# Fitting a minibinder to the charged helices of FliJ

How do you grip a helical surface whose few hydrophobic side chains lie among arginines and glutamates? A binder has to cover the greasy spots without stranding the charges beside them. That is the problem posed to an 83-residue minibinder by this site on the flagellar protein FliJ from Sanguibacter.

Target: MSRQFRLASLLRVRKVQEDEAASQLASANREVSEARERTARASARLAGSTLDGSVPVGVWHAITASRAAMRRELEDAQSLVSARCAARDEAERVWLEARGRVRTFERLEEQHDAQVAADELAEEQKSLDEVAGRRPATYEQEEQG

Starting binder: MEFSDRTRRLLKAILDAGVEEGEGEPSDERARELAERAWDAVKRDDYDEFQELKGEFLAEMDDPEVRDILEEDISVVIRRNQR

Structure prediction before any mutation:
Amino acid sequence: MSRQFRLASLLRVRKVQEDEAASQLASANREVSEARERTARASARLAGSTLDGSVPVGVWHAITASRAAMRRELEDAQSLVSARCAARDEAERVWLEARGRVRTFERLEEQHDAQVAADELAEEQKSLDEVAGRRPATYEQEEQG
Amino acid sequence: MEFSDRTRRLLKAILDAGVEEGEGEPSDERARELAERAWDAVKRDDYDEFQELKGEFLAEMDDPEVRDILEEDISVVIRRNQR
Repeated sequence: MSRQFRLASLLRVRKVQEDEAASQLASANREVSEARERTARASARLAGSTLDGSVPVGVWHAITASRAAMRRELEDAQSLVSARCAARDEAERVWLEARGRVRTFERLEEQHDAQVAADELAEEQKSLDEVAGRRPATYEQEEQG
Repeated sequence: MEFSDRTRRLLKAILDAGVEEGEGEPSDERARELAERAWDAVKRDDYDEFQELKGEFLAEMDDPEVRDILEEDISVVIRRNQR
């Protein structure tokens, strides 16, 4: 019980894995946010594209072609959001697994540290009793009851 | 298979942890040698050689619990290897 925590080096490895998974999840979250912003911009662009019925027919055709291109961009942006969300969900699953593996070892380490501290206190109390010359009480009295 | 930089760092850390856990055992010198050869295989992206040396390295661990933990951690890292 007074030994160093035996699996400490393996806990460090698991902490590295958790940290890297957290970094990947953070990156995946940023990519979702960026894809959603692209979708919002594409949606606003299409919504702001209006046709005035008094324009020459050549202008009308150009606006219509422009709106078709905007619709394709919106569809591409929406597709990207779906892909980024799937990647983010996978990164979260990986992180949760890594965190669980770390938590298991952290609890074992805390139990070990608590046991070492308890052992040290017990040894100190024993030593203090020996130095003080204390003996089991020889006049301890209890009522018959 | 190519080992990503992340995979290489993690495999090195696991091999070093295994060597540290085996210190003082009768086979600690052979375990250290196997870990060095396994790391060399990782540096060469030689997956098949790494797998063989990993098996030999784990066999030198006297404590089956340590062996199982090391094998699990290596497996997790390999499974998540990225391009």

Nothing here is measured: the structures are predicted, and each effect comes from comparing how the modelled interfaces score.

## Helix 4, the loop before it and helix 1

The starting design is the current lead. The first variant combines L70A and D73S in binder helix 4, where L70 rests against target L10 and D73 forms salt bridges with target R14 and R101. It is far inferior by the score. The model cannot place it reliably, and either mutation could be responsible.

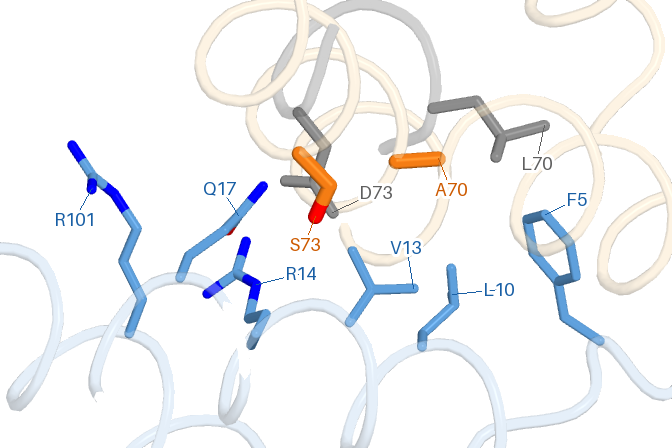
L70A and D73S near target L10, R14 and R101, with old side chains gray, new ones orange and target residues blue. In every panel, a dashed line is a polar contact in that particular model; only those that persist from model to model count as bonds in the text.

D63T changes a binder loop aspartate that only grazes target R6. This is computed to be highly unfavorable, with no dependable binding mode. So faint a contact does not explain the drop.

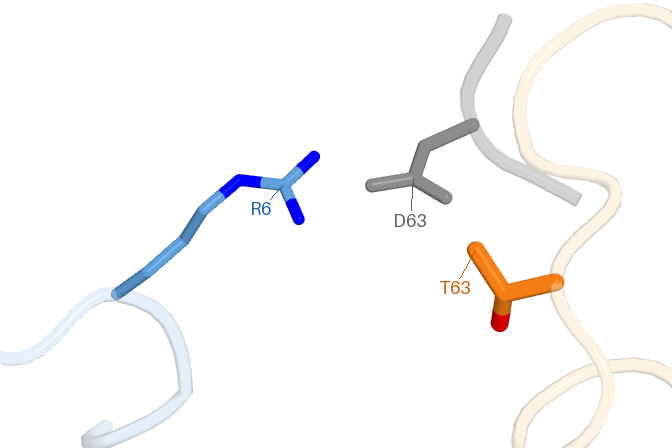
D63T near target R6, laid onto the earlier design's pose.

Next come R6N and D73Q. Binder R6, in helix 1, pairs with target E20, while D73 pairs with the target arginines. The variant is far inferior by the score and its placement is uncertain. Both amides are neutral, so lost charge pairing at either position is a plausible cause.

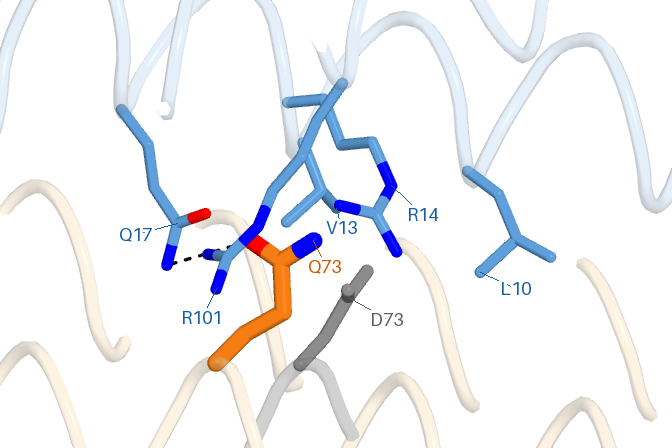
D73Q near target R14 and R101.

I14K replaces a helix 1 residue lying against target V13, and D73W replaces the arginine-binding aspartate. The pair is computed to be strongly unfavorable, leaving no trustworthy complex. Both a positive charge and a bulky ring might be awkward near the target's arginines.

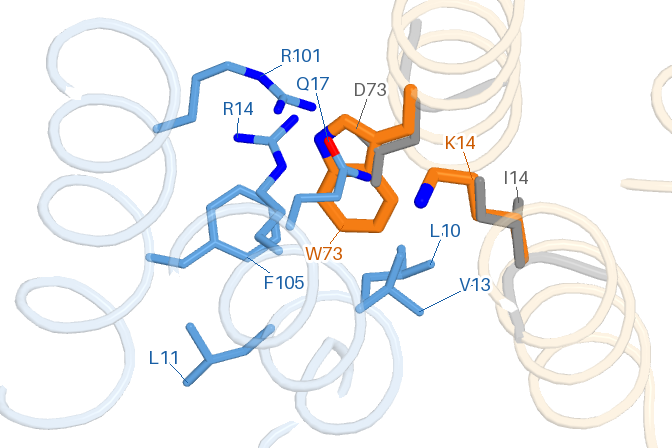
I14K and D73W near target V13, R14 and R101, laid onto the earlier design's pose.

A17Q enlarges a helix 1 alanine that nestles against target S9 and L10. It is inferior by the score, and the model is unsure how it docks. There may be too little room for glutamine.

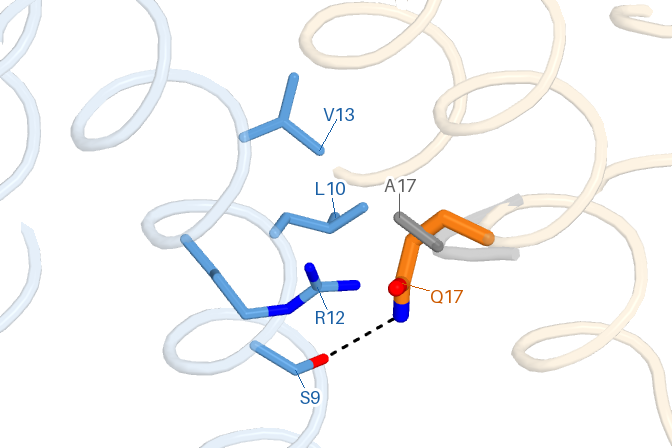
A17Q near target S9 and L10.

Another variant joins I14M, at the contact with target V13, to D73S, at the arginine salt bridges. The result is computed to be very unfavorable. With no reliable geometry and two changes, it says little about methionine.

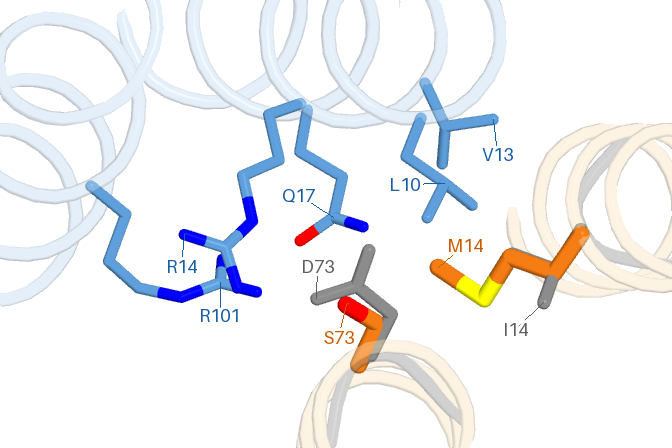
I14M and D73S near target V13, R14 and R101, laid onto the earlier design's pose.

D73S alone changes only the partner of target R14 and R101. It is far inferior by the score, again without a settled binding mode. This mutation is therefore sufficient for a large loss, probably because a short, neutral hydroxyl cannot replace a carboxylate between two positive charges.

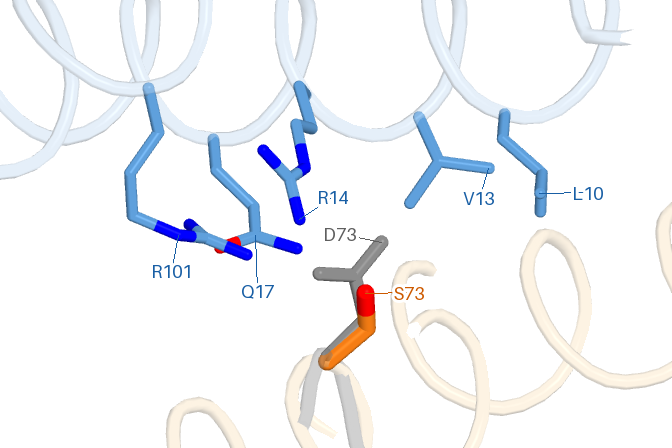
D73S near target R14 and R101, laid onto the earlier design's pose.

## Along helix 1 and across to helix 4

A13L and E21Q alter two helix 1 residues at the fringe: binder A13 brushes target V13, and binder E21 skims target R6, L7 and A8. The variant is superior by the score and becomes the current lead.

Binder L13 now reaches target V16. Binder Q21 hydrogen bonds to the backbone of target R6 and lies against target R6 and L10, while binder E65 gains a salt bridge to target R3. Unlike glutamate, glutamine can donate a hydrogen bond, which may suit exposed loop backbone, but the added leucine surface could matter too.

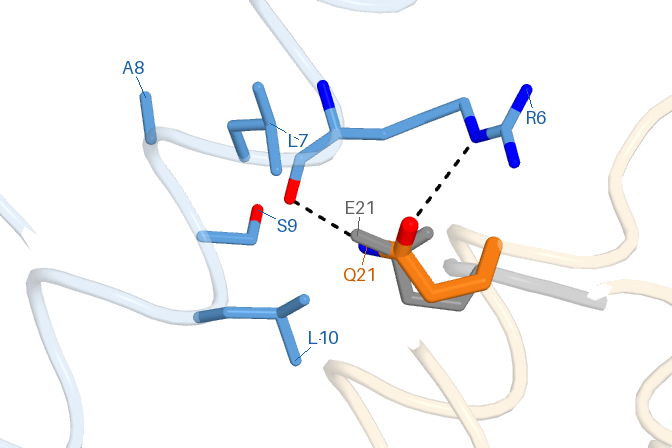
E21Q near target R6, S9 and L10.

L10V shortens the binder leucine touching target V16 and Q17, and D73L replaces the aspartate paired with target R14. Together they are computed to be highly unfavorable, and no convincing complex emerges. The missing carboxylate is a likely culprit, though valine's share is unknown.

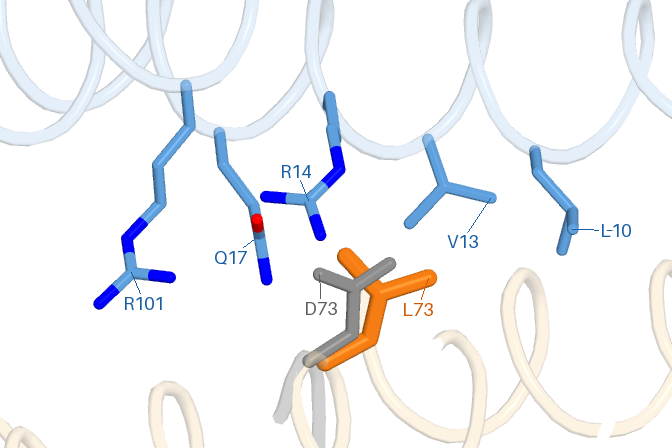
D73L near target R14 and R101.

L10F changes that same binder leucine against target V16 and Q17. It is computed to be favorable and is carried forward.

The ring keeps those partners and extends to target E20, presumably covering more of the helix. Elsewhere, binder E20 pairs with target R12 and binder D63 with target R6, while binder I14 slips away from target V13. Some of the benefit may come from this resettling.

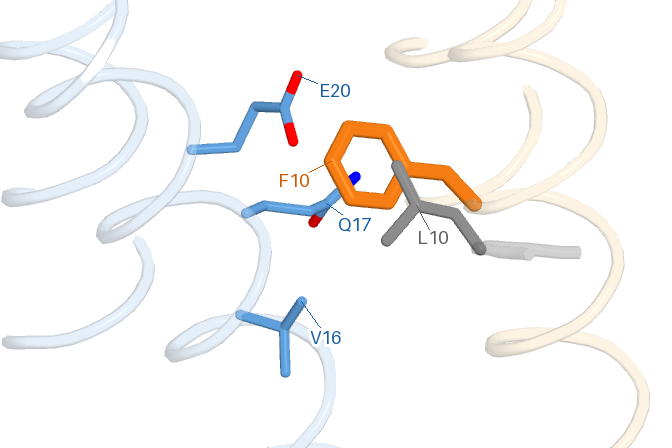
L10F near target V16, Q17 and E20.

In binder helix 4, E65I replaces a glutamate now salt-bridged to target R6. It is inferior by the score. The isoleucine hardly reaches target L7, and other contacts lapse, including binder I69 with target L7 and binder R80 with target E97. It appears to give up a charge pair for almost no hydrophobic contact.

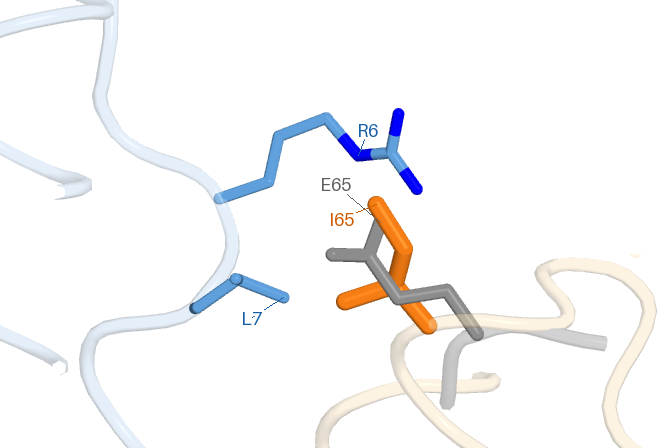
E65I near target R6 and L7.

I14Y and Y47F come together. Binder I14 by now only brushes target V13, and binder Y47, in helix 3, has no lasting target contact. This variant is superior by the score, so both mutations enter the current lead.

Binder Y14 lies across target L10, V13 and Q17 and hydrogen bonds to target Q17 and R101, although binder E72 loses its salt bridge to target R14. A ring with a polar tip seems well matched to a greasy patch with a polar rim. Binder F47 remains off the interface, making tyrosine the likelier contributor, but neither mutation is tested alone.

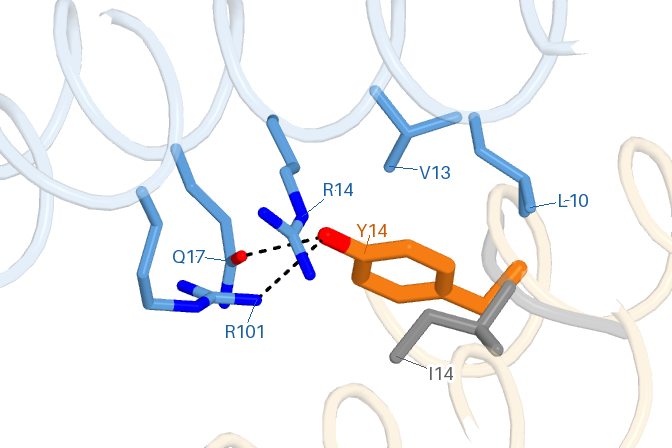
I14Y near target L10, V13, Q17 and R101.

## The flanks and center of the site

E20Y and R80K change opposite flanks. Binder E20 hydrogen bonds to target S9 and pairs with target R12; binder R80 leans on target V94 and pairs with target E97, close to the like-charged target R101. The combination is computed to be unfavorable.

Binder Y20 makes only glancing contact with target F5, and binder K80 keeps the salt bridge but leaves target V94. New salt bridges elsewhere apparently fail to compensate, and the cost cannot be assigned to either mutation.

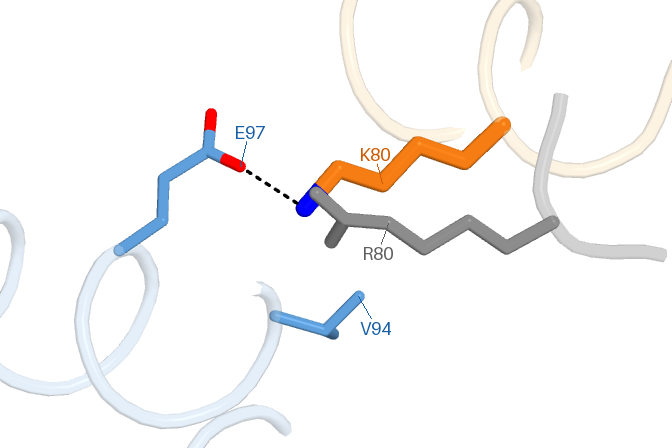
R80K near target V94 and E97.

F10L restores leucine where the binder's ring covers target V16, Q17 and E20. The variant is about equal by the score, and the current lead keeps F10. Leucine retains only target Q17. Perhaps the ring matters less once binder Y14 is present; the contacts alone do not explain the tie.

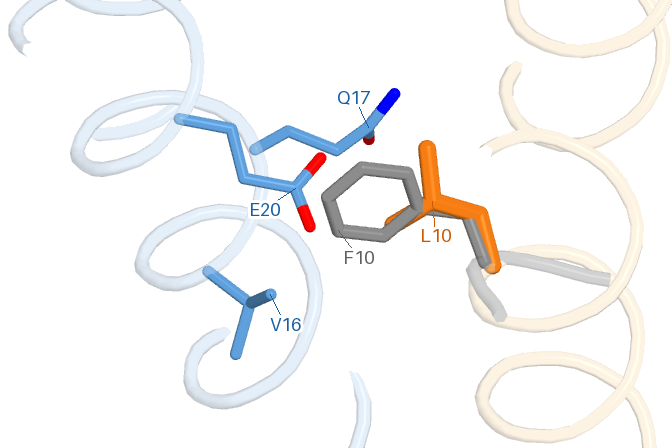
F10L near target V16, Q17 and E20.

L13A trims the binder leucine against target V13, while Y14F removes the hydroxyl bonded to target Q17 and R101. This is inferior by the score. Binder A13 still meets target V13, and binder F14 keeps the ring contacts but loses the hydrogen bonds. That points to the hydroxyl, though the smaller residue 13 may contribute.

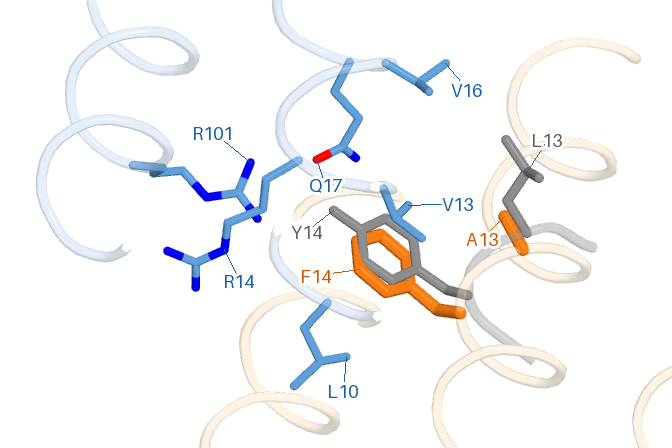
L13A and Y14F near target V13, Q17 and R101.

D73G removes the binder side chain bridging target R14 and R101. It is computed to be strongly unfavorable. Glycine makes no persistent target contact, and binder E20 and Q21 lose interactions with target S9. Lost charge pairing fits every substitution tried here, and glycine may also loosen the helix.

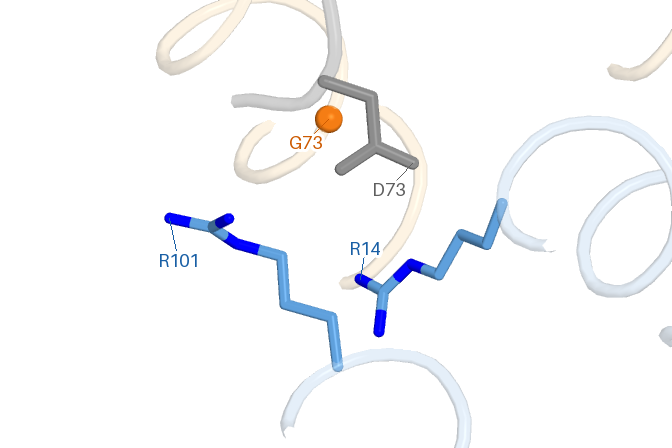
D73G near target R14 and R101.

F10R and V66S replace the binder ring over target V16, Q17 and E20 and a helix 4 valine that lightly contacts target R6, L7 and L10. The variant is far inferior by the score.

Binder R10 gains a salt bridge to target E20 and keeps target Q17 but leaves target V16. Binder S66 remains peripheral, and binder R80 loses target V94. Reduced hydrophobic character at either position might outweigh the new charge pair.

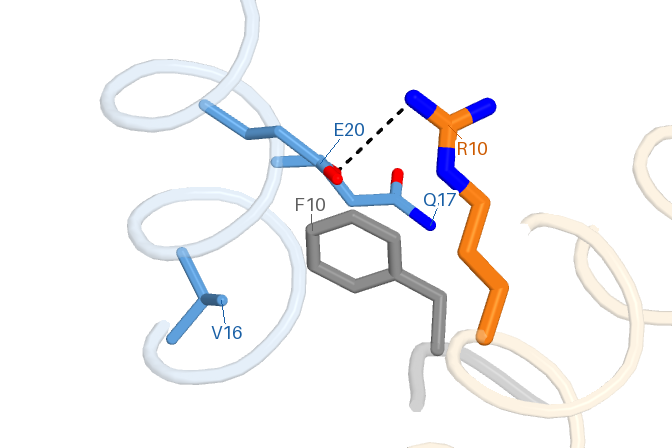
F10R near target V16, Q17 and E20.

## The interface as a whole

The best design carries L10F, A13L, I14Y, E21Q and Y47F. It is far superior to the start by the score, and its interface is predicted with confidence.

Final binder: MEFSDRTRRFLKLYLDAGVEQGEGEPSDERARELAERAWDAVKRDDFDEFQELKGEFLAEMDDPEVRDILEEDISVVIRRNQR

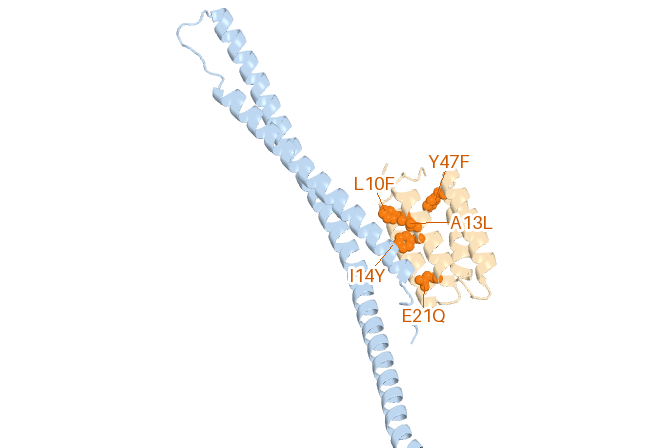
The final complex, with the target pale blue, the binder pale orange and side chains that differ from the start as orange spheres.

The predictions most clearly favor aspartate at binder position 73, facing target R14 and R101. They also favor keeping binder D63 and E65 near target R6 and, less certainly, binder E20 near target R12 and binder R80 near target E97.

On binder helix 1, they favor tyrosine at 14 for both ring contact and hydrogen bonding, phenylalanine or leucine at 10, and a small residue at 17. Leucine at 13 and glutamine at 21 are supported as a pair. Binder I69 and L70 supply hydrophobic cover for target L10, though neither is tested alone.

By these predictions, avoid neutralizing the acids that face target arginines or crowding binder position 17, and be wary of trading hydrophobic cover for an extra salt bridge.